User: The target is guanylate kinase from a Gammaproteobacteria bacterium: MNSKSKRSGRLFVISAPSGAGKTSLVNALLRADRSLIASISHTTRPKREGEKEGEHYYFCDRANFVAMQSKSAFLEHACVFGHLYGTSAESVDAHLSKGLDVVLEIDWQGARKVREKEPSVTSIFVLPPSRSALVERLLARGKDSSEEIQRRTNLAVDEISHFDEFDYVLVNDDFDEALVELTNIISSVRNGKLLPKSQVADLVARLLSDKSRFE

The starting nanobody, numbered sequentially like the target, is: QVQLVESGGGPVEAGGSLRLSCAASGRTAAILAMAWFRQAPGKEREFLSVLDWNTDTTSIADSVKGRFTMSRDPAKITVYLQMNGLKPEDTAVYYCAAIRDADDFYYSDESEYIDWGQGTQVTVSS

Predicted structure:
């Protein structure tokens, strides 16, 4: 019998397009739920001012990252904007073995890889309430050019097209309501209950449509 | 929206100390980080310090390291900037700011901050 058969914690994946407010929701969830912990990723991107080793990321160079890959140390890894990101399999297993539930905040590609390796994972996708809300949230972050906003919007639309790969989809319109919904999903999974999936097909169709169609 | 209100500024003699406070209200559950910036007359706004709301870790800009420290009240949505050994060049308007609803961001880049206080004046006399 392997060590996975003794794990009492549950694994969750939360993904979202840029601008959906996923990180704020996850942080609020973690503050409210002491049985839930976020996995700290490894990354090859340079540490930014204000970040701390072992708190925000484990920062490593590309050679060390690749060495970990060759030893199958990652549950999932991906290249995002030219930098490598990975989730330590050992770290996740250690937390689950202690009875903690673990949240992976990763993109749809990482989520797919985790599902392949951990079929019992619960995956959650966060949608913005409209394309205009998505664009507004991207604009509110400062001085990005219109070209950069369009590029980020297009990437977000592509990410949204993968929504149906996830067990649950929630819409982050009202933050407090979205947080309650997310909390209910976590709680229901812990109790072995399945919640009905949200009816989001019409919203997704509108999110994926060409922006020019609304002029 | 998050509303931020700074206090604790005022006149102080060189070598003195001040403690600035920033109280947050409104949609504070979405806060990812809170930071202090300052703007001296005729200069660009300067990043001073940040506190990550999830990890409680702090970072201080090199220009004020050793003199300024940042902390928060664990019972309230309030952050503090303790300023020691103040110099005339510390004279500025001090701003509190918050990051929310972000996925990938730089703590020291003022464009990442959505919510800003009105600022509090610190004047250091020689």
């Amino acid at each position: 019998m392997n060590s996975k058969s003794k794990r009492s914690g549950r694994l969750f994946v939360i993904s979202a397009p840029s601008g959906a407010g996923k990180t704020s929701l996850v942080n609020a969830l973690l503050r409210a739920d002491r049985s839930l912990i976020a996995s700290i990723s490894h990354t090859t991107r340079p540490k930014r001012e204000g970040e701390k080793e072992g708190e925000h990321y484990y920062f490593c160079d590309r050679a060390n990252f690749v060495a970990m890959q060759s030893k199958s140390a990652f549950l999932e890894h991906a290249c995002v904007f030219g930098h490598l990101y990975g989730t330590s399999a050992e770290s996740v297993d250690a937390h689950l073995s202690k009875g903690l539930d673990v949240v992976l905040e990763i993109d749809w590609q990482g989520a797919r890889k985790v599902r392949e390796k951990e079929p019992s994972v619960t995956s959650i996708f966060v949608l913005p309430p409209s394309r205009s809300a998505l664009v507004e949230r991207l604009l509110a972050r400062g001085k990005d050019s219109s070209e950069e906003i369009q590029r980020r919007t297009n990437l977000a639309v592509d990410e949204i097209s993968h929504f149906d790969e996830f067990d649950y989809v929630l819409v982050n319109d009202d933050f407090d309501e979205a947080l309650v919904e997310l909390t209910n999903i976590i709680s229901s999974v812990r109790n072995g209950k399945l919640l009905p999936k949200s009816q989001v097909a019409d919203l997704v169709a509108r999110l994926l449509s060409d922006k020019s169609r609304f002029e | 929206q998050v509303q931020l209100v700074e206090s604790g500024g005022g006149p102080v003699e060189a070598g003195g100390s001040l403690r600035l406070s920033c109280a947050a209200s409104g949609r504070t559950a979405a806060i990812l980080a809170m930071a202090w910036f300052r703007q001296a007359p005729g200069k660009e706004r300067e990043f001073l310090s940040v506190l990550d709301w999830n990890t409680d870790t702090t970072s201080i800009a090199d220009s004020v390291k050793g003199r300024f420290t940042m902390s928060r009240d664990p019972a309230k949505i309030t952050v503090y900037l303790q300023m020691n050994g103040l110099k005339p060049e510390d004279t500025a308007v001090y701003y509190c700011a918050a990051i929310r609803d972000a996925d990938d961001f730089y703590y020291s880049d003022e464009s990442e901050y959505i919510d800003w206080g009105q600022g509090t004046q610190v004047t250091v006399s020689s």

Every structure and binding outcome here is computed, not measured.

In round one, is the effect of the binder edit Glu112→Asp on affinity positive, negative, or null?

Advisor: Roughly null, by prediction. Glu112, in CDR3, forms a salt bridge with the target's Arg141. Asp keeps the charge on a shorter side chain, but the variant's pose is too uncertain to show whether the bridge lasts. The parent sequence stays.

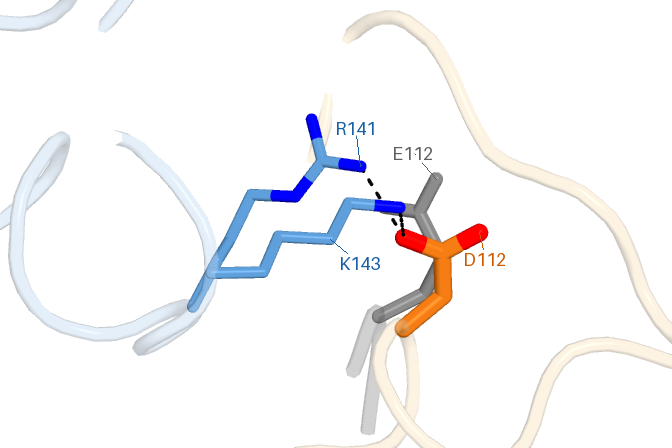
Glu112→Asp near Arg141 and Lys143, with the old side chain gray, the new one orange and target residues blue. Only one of the repeated predictions is pictured each time, with dashes for its possible hydrogen bonds; the text goes by what most predictions agree on, which may be fewer bonds.

User: Does Asn54→Thr do anything to binding at all?

Advisor: Yes, it is predicted to weaken it. Asn54, in CDR2, rests against the target's Asn27. The Thr variant cannot be placed reliably, so the cause is unclear, and Asn stays.

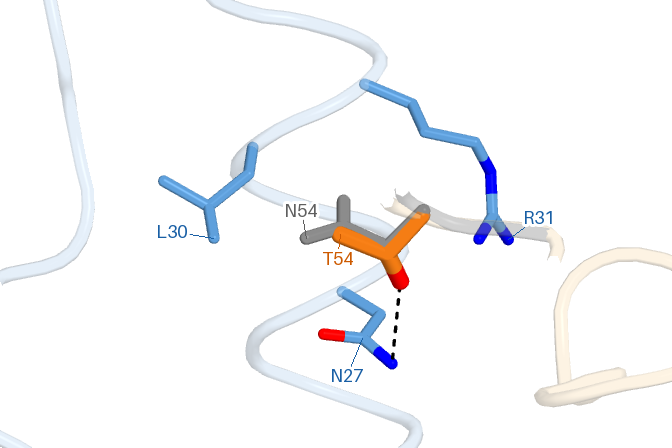
Asn54→Thr beside the target's Asn27, Leu30 and Arg31.

User: Does Ala29→Ser make this a weaker binder?

Advisor: Yes, weaker in the prediction. Ala29, in CDR1, lies against the target's Phe175 and hydrogen-bonds through its backbone to Arg31. A hydroxyl may suit that aromatic neighbor less well, though no dependable pose confirms it. The edit is dropped.

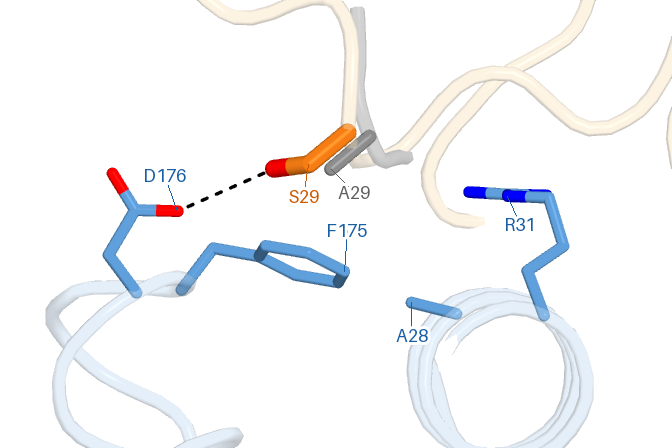
Ala29→Ser with the target's Arg31, Phe175 and Asp176.

User: Which direction does binding move with Phe105→Gln?

Advisor: Downward, as modelled, so Phe stays. This CDR3 residue makes a backbone hydrogen bond to the target's Arg48. Gln could make it too, so perhaps the ring supports the loop's shape, but the variant's placement is uncertain.

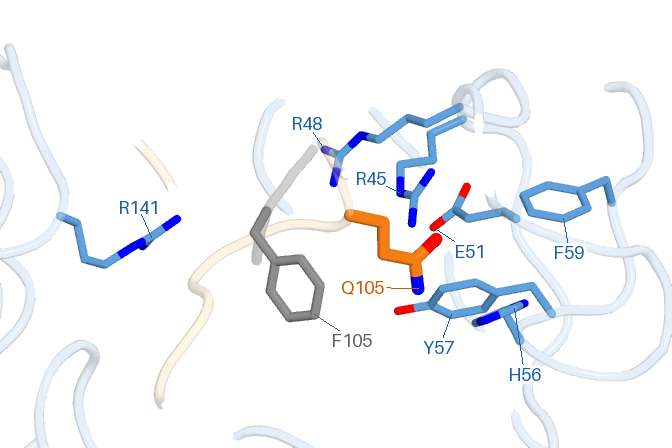
Phe105→Gln laid onto the earlier design's pose, near the target's Arg48, His56 and Arg141.

User: Does binding survive Asp52→Asn together with Tyr106→Asp intact?

Advisor: Yes, and it is predicted to improve. In CDR2, Asp52 touches and hydrogen-bonds to the target's His56. Asn52 bonds to the target's Glu55 instead, as the binder's Thr57 now also does. In CDR3, position 106 lies against the target's Arg48 as either Tyr or Asp. Removing a negative charge near Glu55 and adding one near Arg48 could each help, but this round cannot separate them. Both enter the parent sequence.

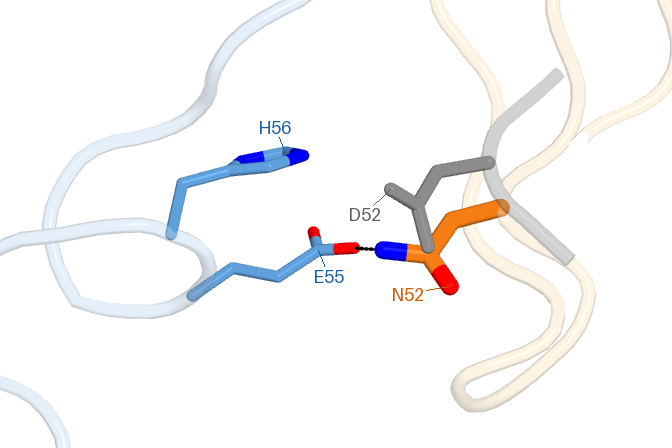
Asp52→Asn beside the target's Glu55 and His56.

User: Suppose Asp101→Tyr were introduced. What would happen to binding?

Advisor: It would probably weaken sharply. Asp101, in CDR3, makes a backbone hydrogen bond to the target's Ser24. A bulky ring may not fit there, although the variant has no trustworthy pose to check. Asp stays.

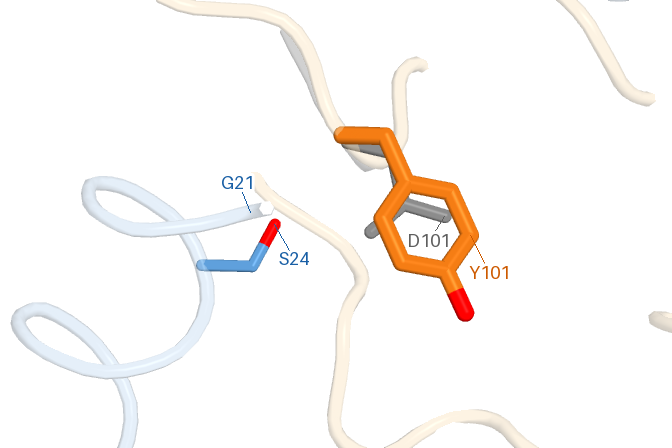
Asp101→Tyr near the target's Gly21 and Ser24.

User: On the current parent sequence, is the effect of Asn54→Thr positive, negative, or null?

Advisor: Positive this time, by prediction. Here Asn54 only grazes the target's Asn27 and Arg31, whereas Thr settles against Arg31. Since the same edit hurts the starting design, its value seems to depend on the changes at 52 and 106. Thr54 is carried forward.

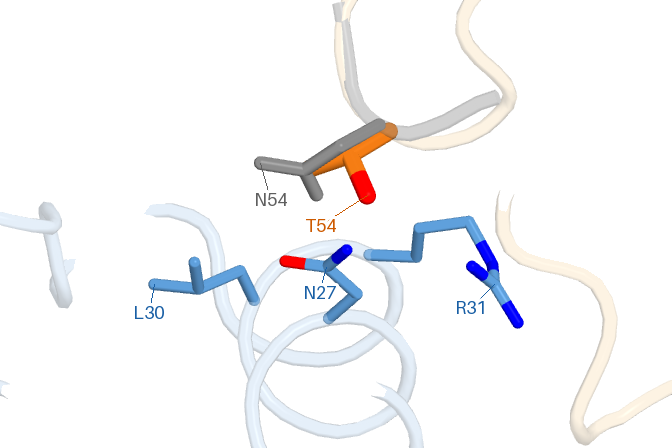
Asn54→Thr with the target's Asn27, Leu30 and Arg31.

User: Does Phe105→Glu do anything to binding?

Advisor: Yes, it greatly weakens predicted binding. The parent's backbone bond to the target's Arg48 cannot be traced in the poorly defined variant complex. Both polar replacements do worse, even an acid that might pair with arginine, which suggests that the ring's bulk or hydrophobicity matters. Phe stays.

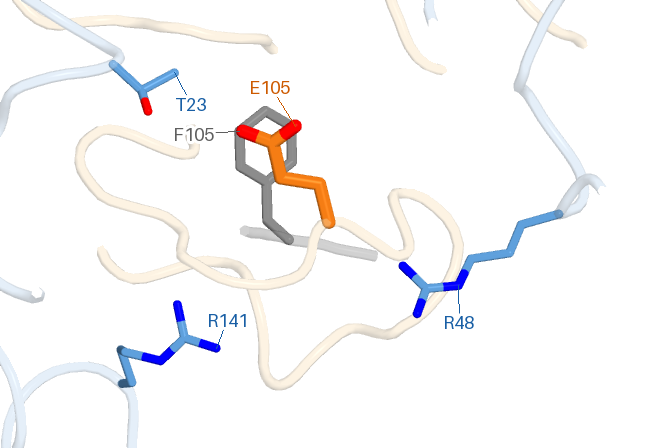
Phe105→Glu near the target's Thr23, Arg48 and Arg141.

User: Does Glu112→Asp make the present parent a weaker binder?

Advisor: No, a much stronger one in the prediction. Asp keeps the salt bridge to the target's Arg141, and the binder's Thr54 gains a hydrogen bond to Arg31. The shorter side chain may seat the whole nanobody differently. The edit is neutral in round one, so the gain apparently needs some of the intervening changes. Asp112 joins the parent sequence.

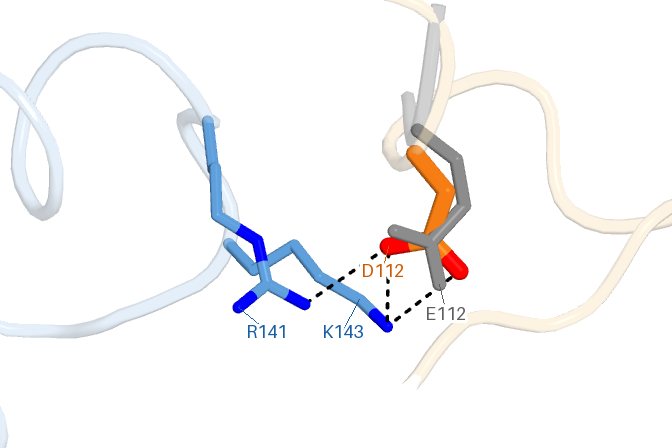
Glu112→Asp beside the target's Arg141 and Lys143.

User: Which direction does binding move with Ala29→Ser plus Ser111→Gln?

Advisor: Nowhere much; the prediction stays about flat. Ser29 keeps the backbone bond to the target's Arg31. In CDR3, Ser111 only brushes the target's Arg141 and Lys143, and the longer Gln brushes these and Gly142 without gaining a firm hold. Neither edit is kept.

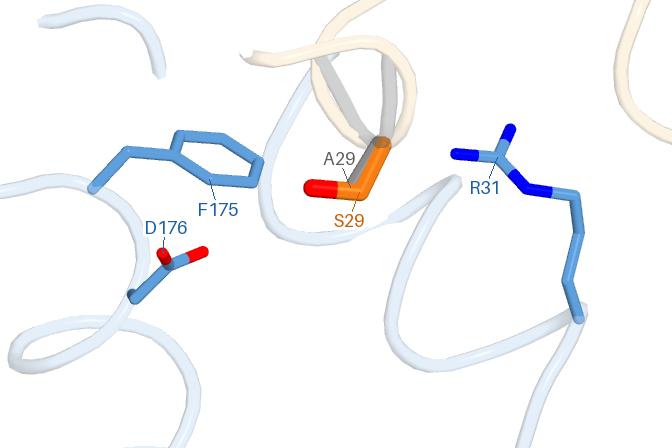
Ala29→Ser near the target's Arg31, Phe175 and Asp176.

User: Does binding survive Ala29→Ser alone intact?

Advisor: Yes, essentially intact as modelled. The bond to the target's Arg31 uses the backbone, which Ala and Ser share. Unlike the starting design, this parent shows no clear contact between Ala29 and the target's Phe175, which may explain its tolerance. With no gain, Ala stays.

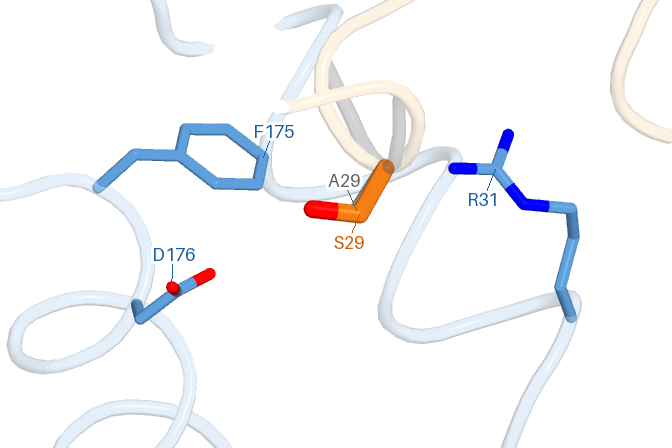
Ala29→Ser on its own, with the target's Arg31, Phe175 and Asp176.

User: Suppose Thr54→Ser and Asp104→Leu were introduced together. What would happen?

Advisor: Binding would be expected to fall steeply. Thr54 hydrogen-bonds to the target's Asn27 and Arg31 and leans on the latter, while Asp104, in CDR3, forms a salt bridge with Arg48. Ser lacks Thr's methyl group and Leu cannot form that bridge. The pose is unresolved, and either edit or both could be responsible. Neither is kept.

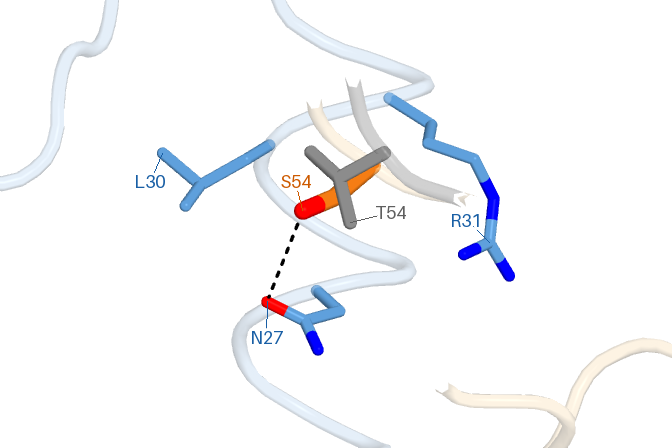
Thr54→Ser beside the target's Asn27, Leu30 and Arg31.

User: Is the effect of reverting Asn52→Asp positive, negative, or null?

Advisor: Strongly negative, by prediction. Asn52 hydrogen-bonds to the target's Glu55, whereas Asp only skims His56. The binder's Thr55 loses its own bond to Glu55, and Thr54 loses its bond to Arg31 while coming to rest on the target's Asn27. Repulsion between Asp and Glu55 plausibly displaces CDR2. This isolates the value of Asn52 in the current parent, and it stays.

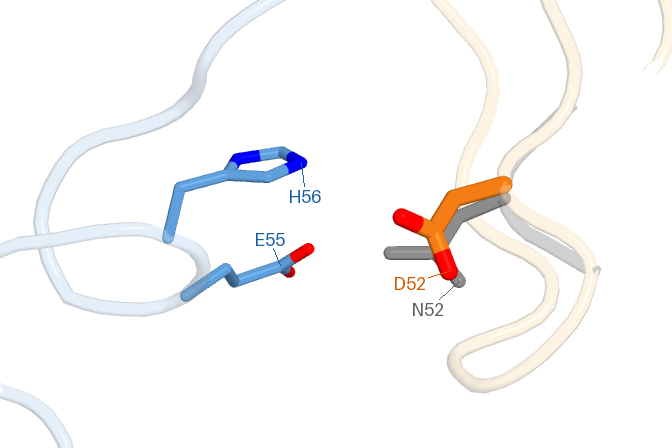
Asn52→Asp next to the target's Glu55 and His56.

User: Do Tyr107→Thr and Asp112→Asn together do anything to binding?

Advisor: Yes, they are predicted to weaken it severely. Tyr107, in CDR3, lies against the target's Gly50 and His56 and hydrogen-bonds to His56, while Asp112 pairs with Arg141. Thr has far less reach and Asn has no charge, but the variant docks too uncertainly to show which loss matters. Both are discarded.

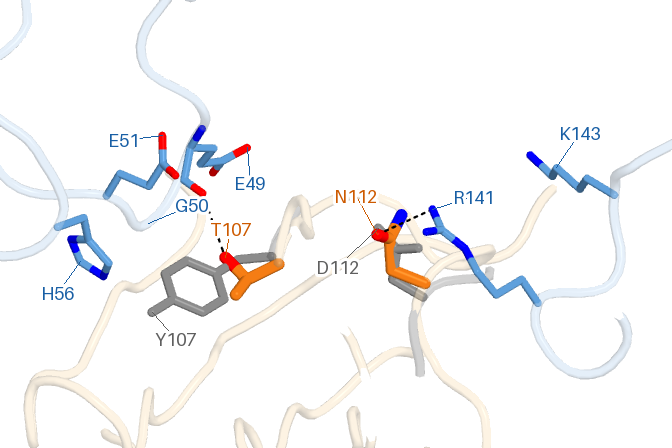
Tyr107→Thr and Asp112→Asn with the target's Gly50, His56, Arg141 and Lys143.

User: Does Asp103→Ala make this a weaker binder?

Advisor: Yes, far weaker in the prediction. Asp103, in CDR3, hydrogen-bonds to the target's Ser18 and the backbone of Gly19. Ala's methyl group cannot accept hydrogen bonds, a likely cause, though the variant gives no reliable structure. Asp stays.

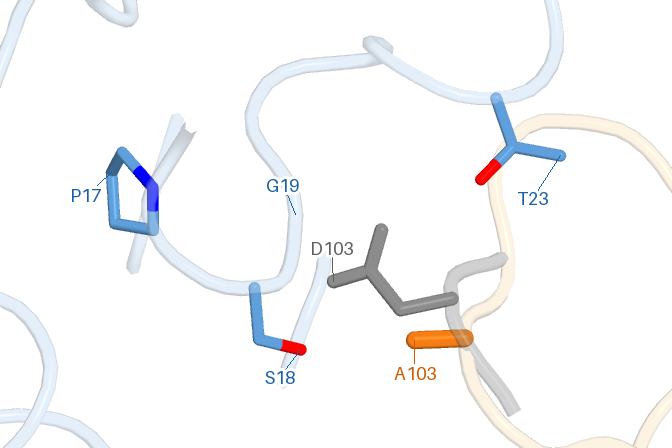
Asp103→Ala near the target's Pro17, Ser18, Gly19 and Thr23.

User: Which design comes out best, and what does this target want from a binder?

Advisor: The best carries Asp52→Asn, Asn54→Thr, Tyr106→Asp and Glu112→Asp, and is predicted to bind far better than the start, with a confidently modelled interface: QVQLVESGGGPVEAGGSLRLSCAASGRTAAILAMAWFRQAPGKEREFLSVLNWTTDTTSIADSVKGRFTMSRDPAKITVYLQMNGLKPEDTAVYYCAAIRDADDFDYSDESDYIDWGQGTQVTVSS

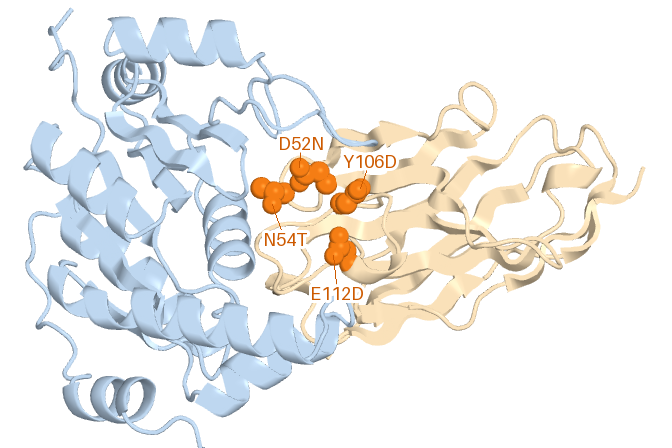
The whole final complex, with the target pale blue, the binder pale orange and side chains that differ from the start as orange spheres.

The predictions favor an acidic CDR3, with Asp103 at the target's Ser18 and Gly19, Asp104 and Asp106 at Arg48, and the short Asp112 at Arg141. They also favor keeping Asp101, Phe105 and Tyr107 in that loop. The case for Asp104, Asp106 and Tyr107 rests only on contacts and paired edits.

In CDR2 they favor neutral hydrogen-bonding side chains: Asn52, Thr55 and Thr57 around the target's Glu55, and Thr54 against its Asn27 and Arg31. In the unedited CDR1, Arg27 forms salt bridges with the target's Asp174 and Asp176, Ala30 meets Phe175, and Leu32 lies along the helix at Thr23, Ser24 and Asn27.

They disfavor an acid at binder position 52, Tyr at 101, Ala at 103, and Gln or Glu at 105. Thr54 and Asp112 are favored only once other edits are in place, so neither should be assumed to help alone.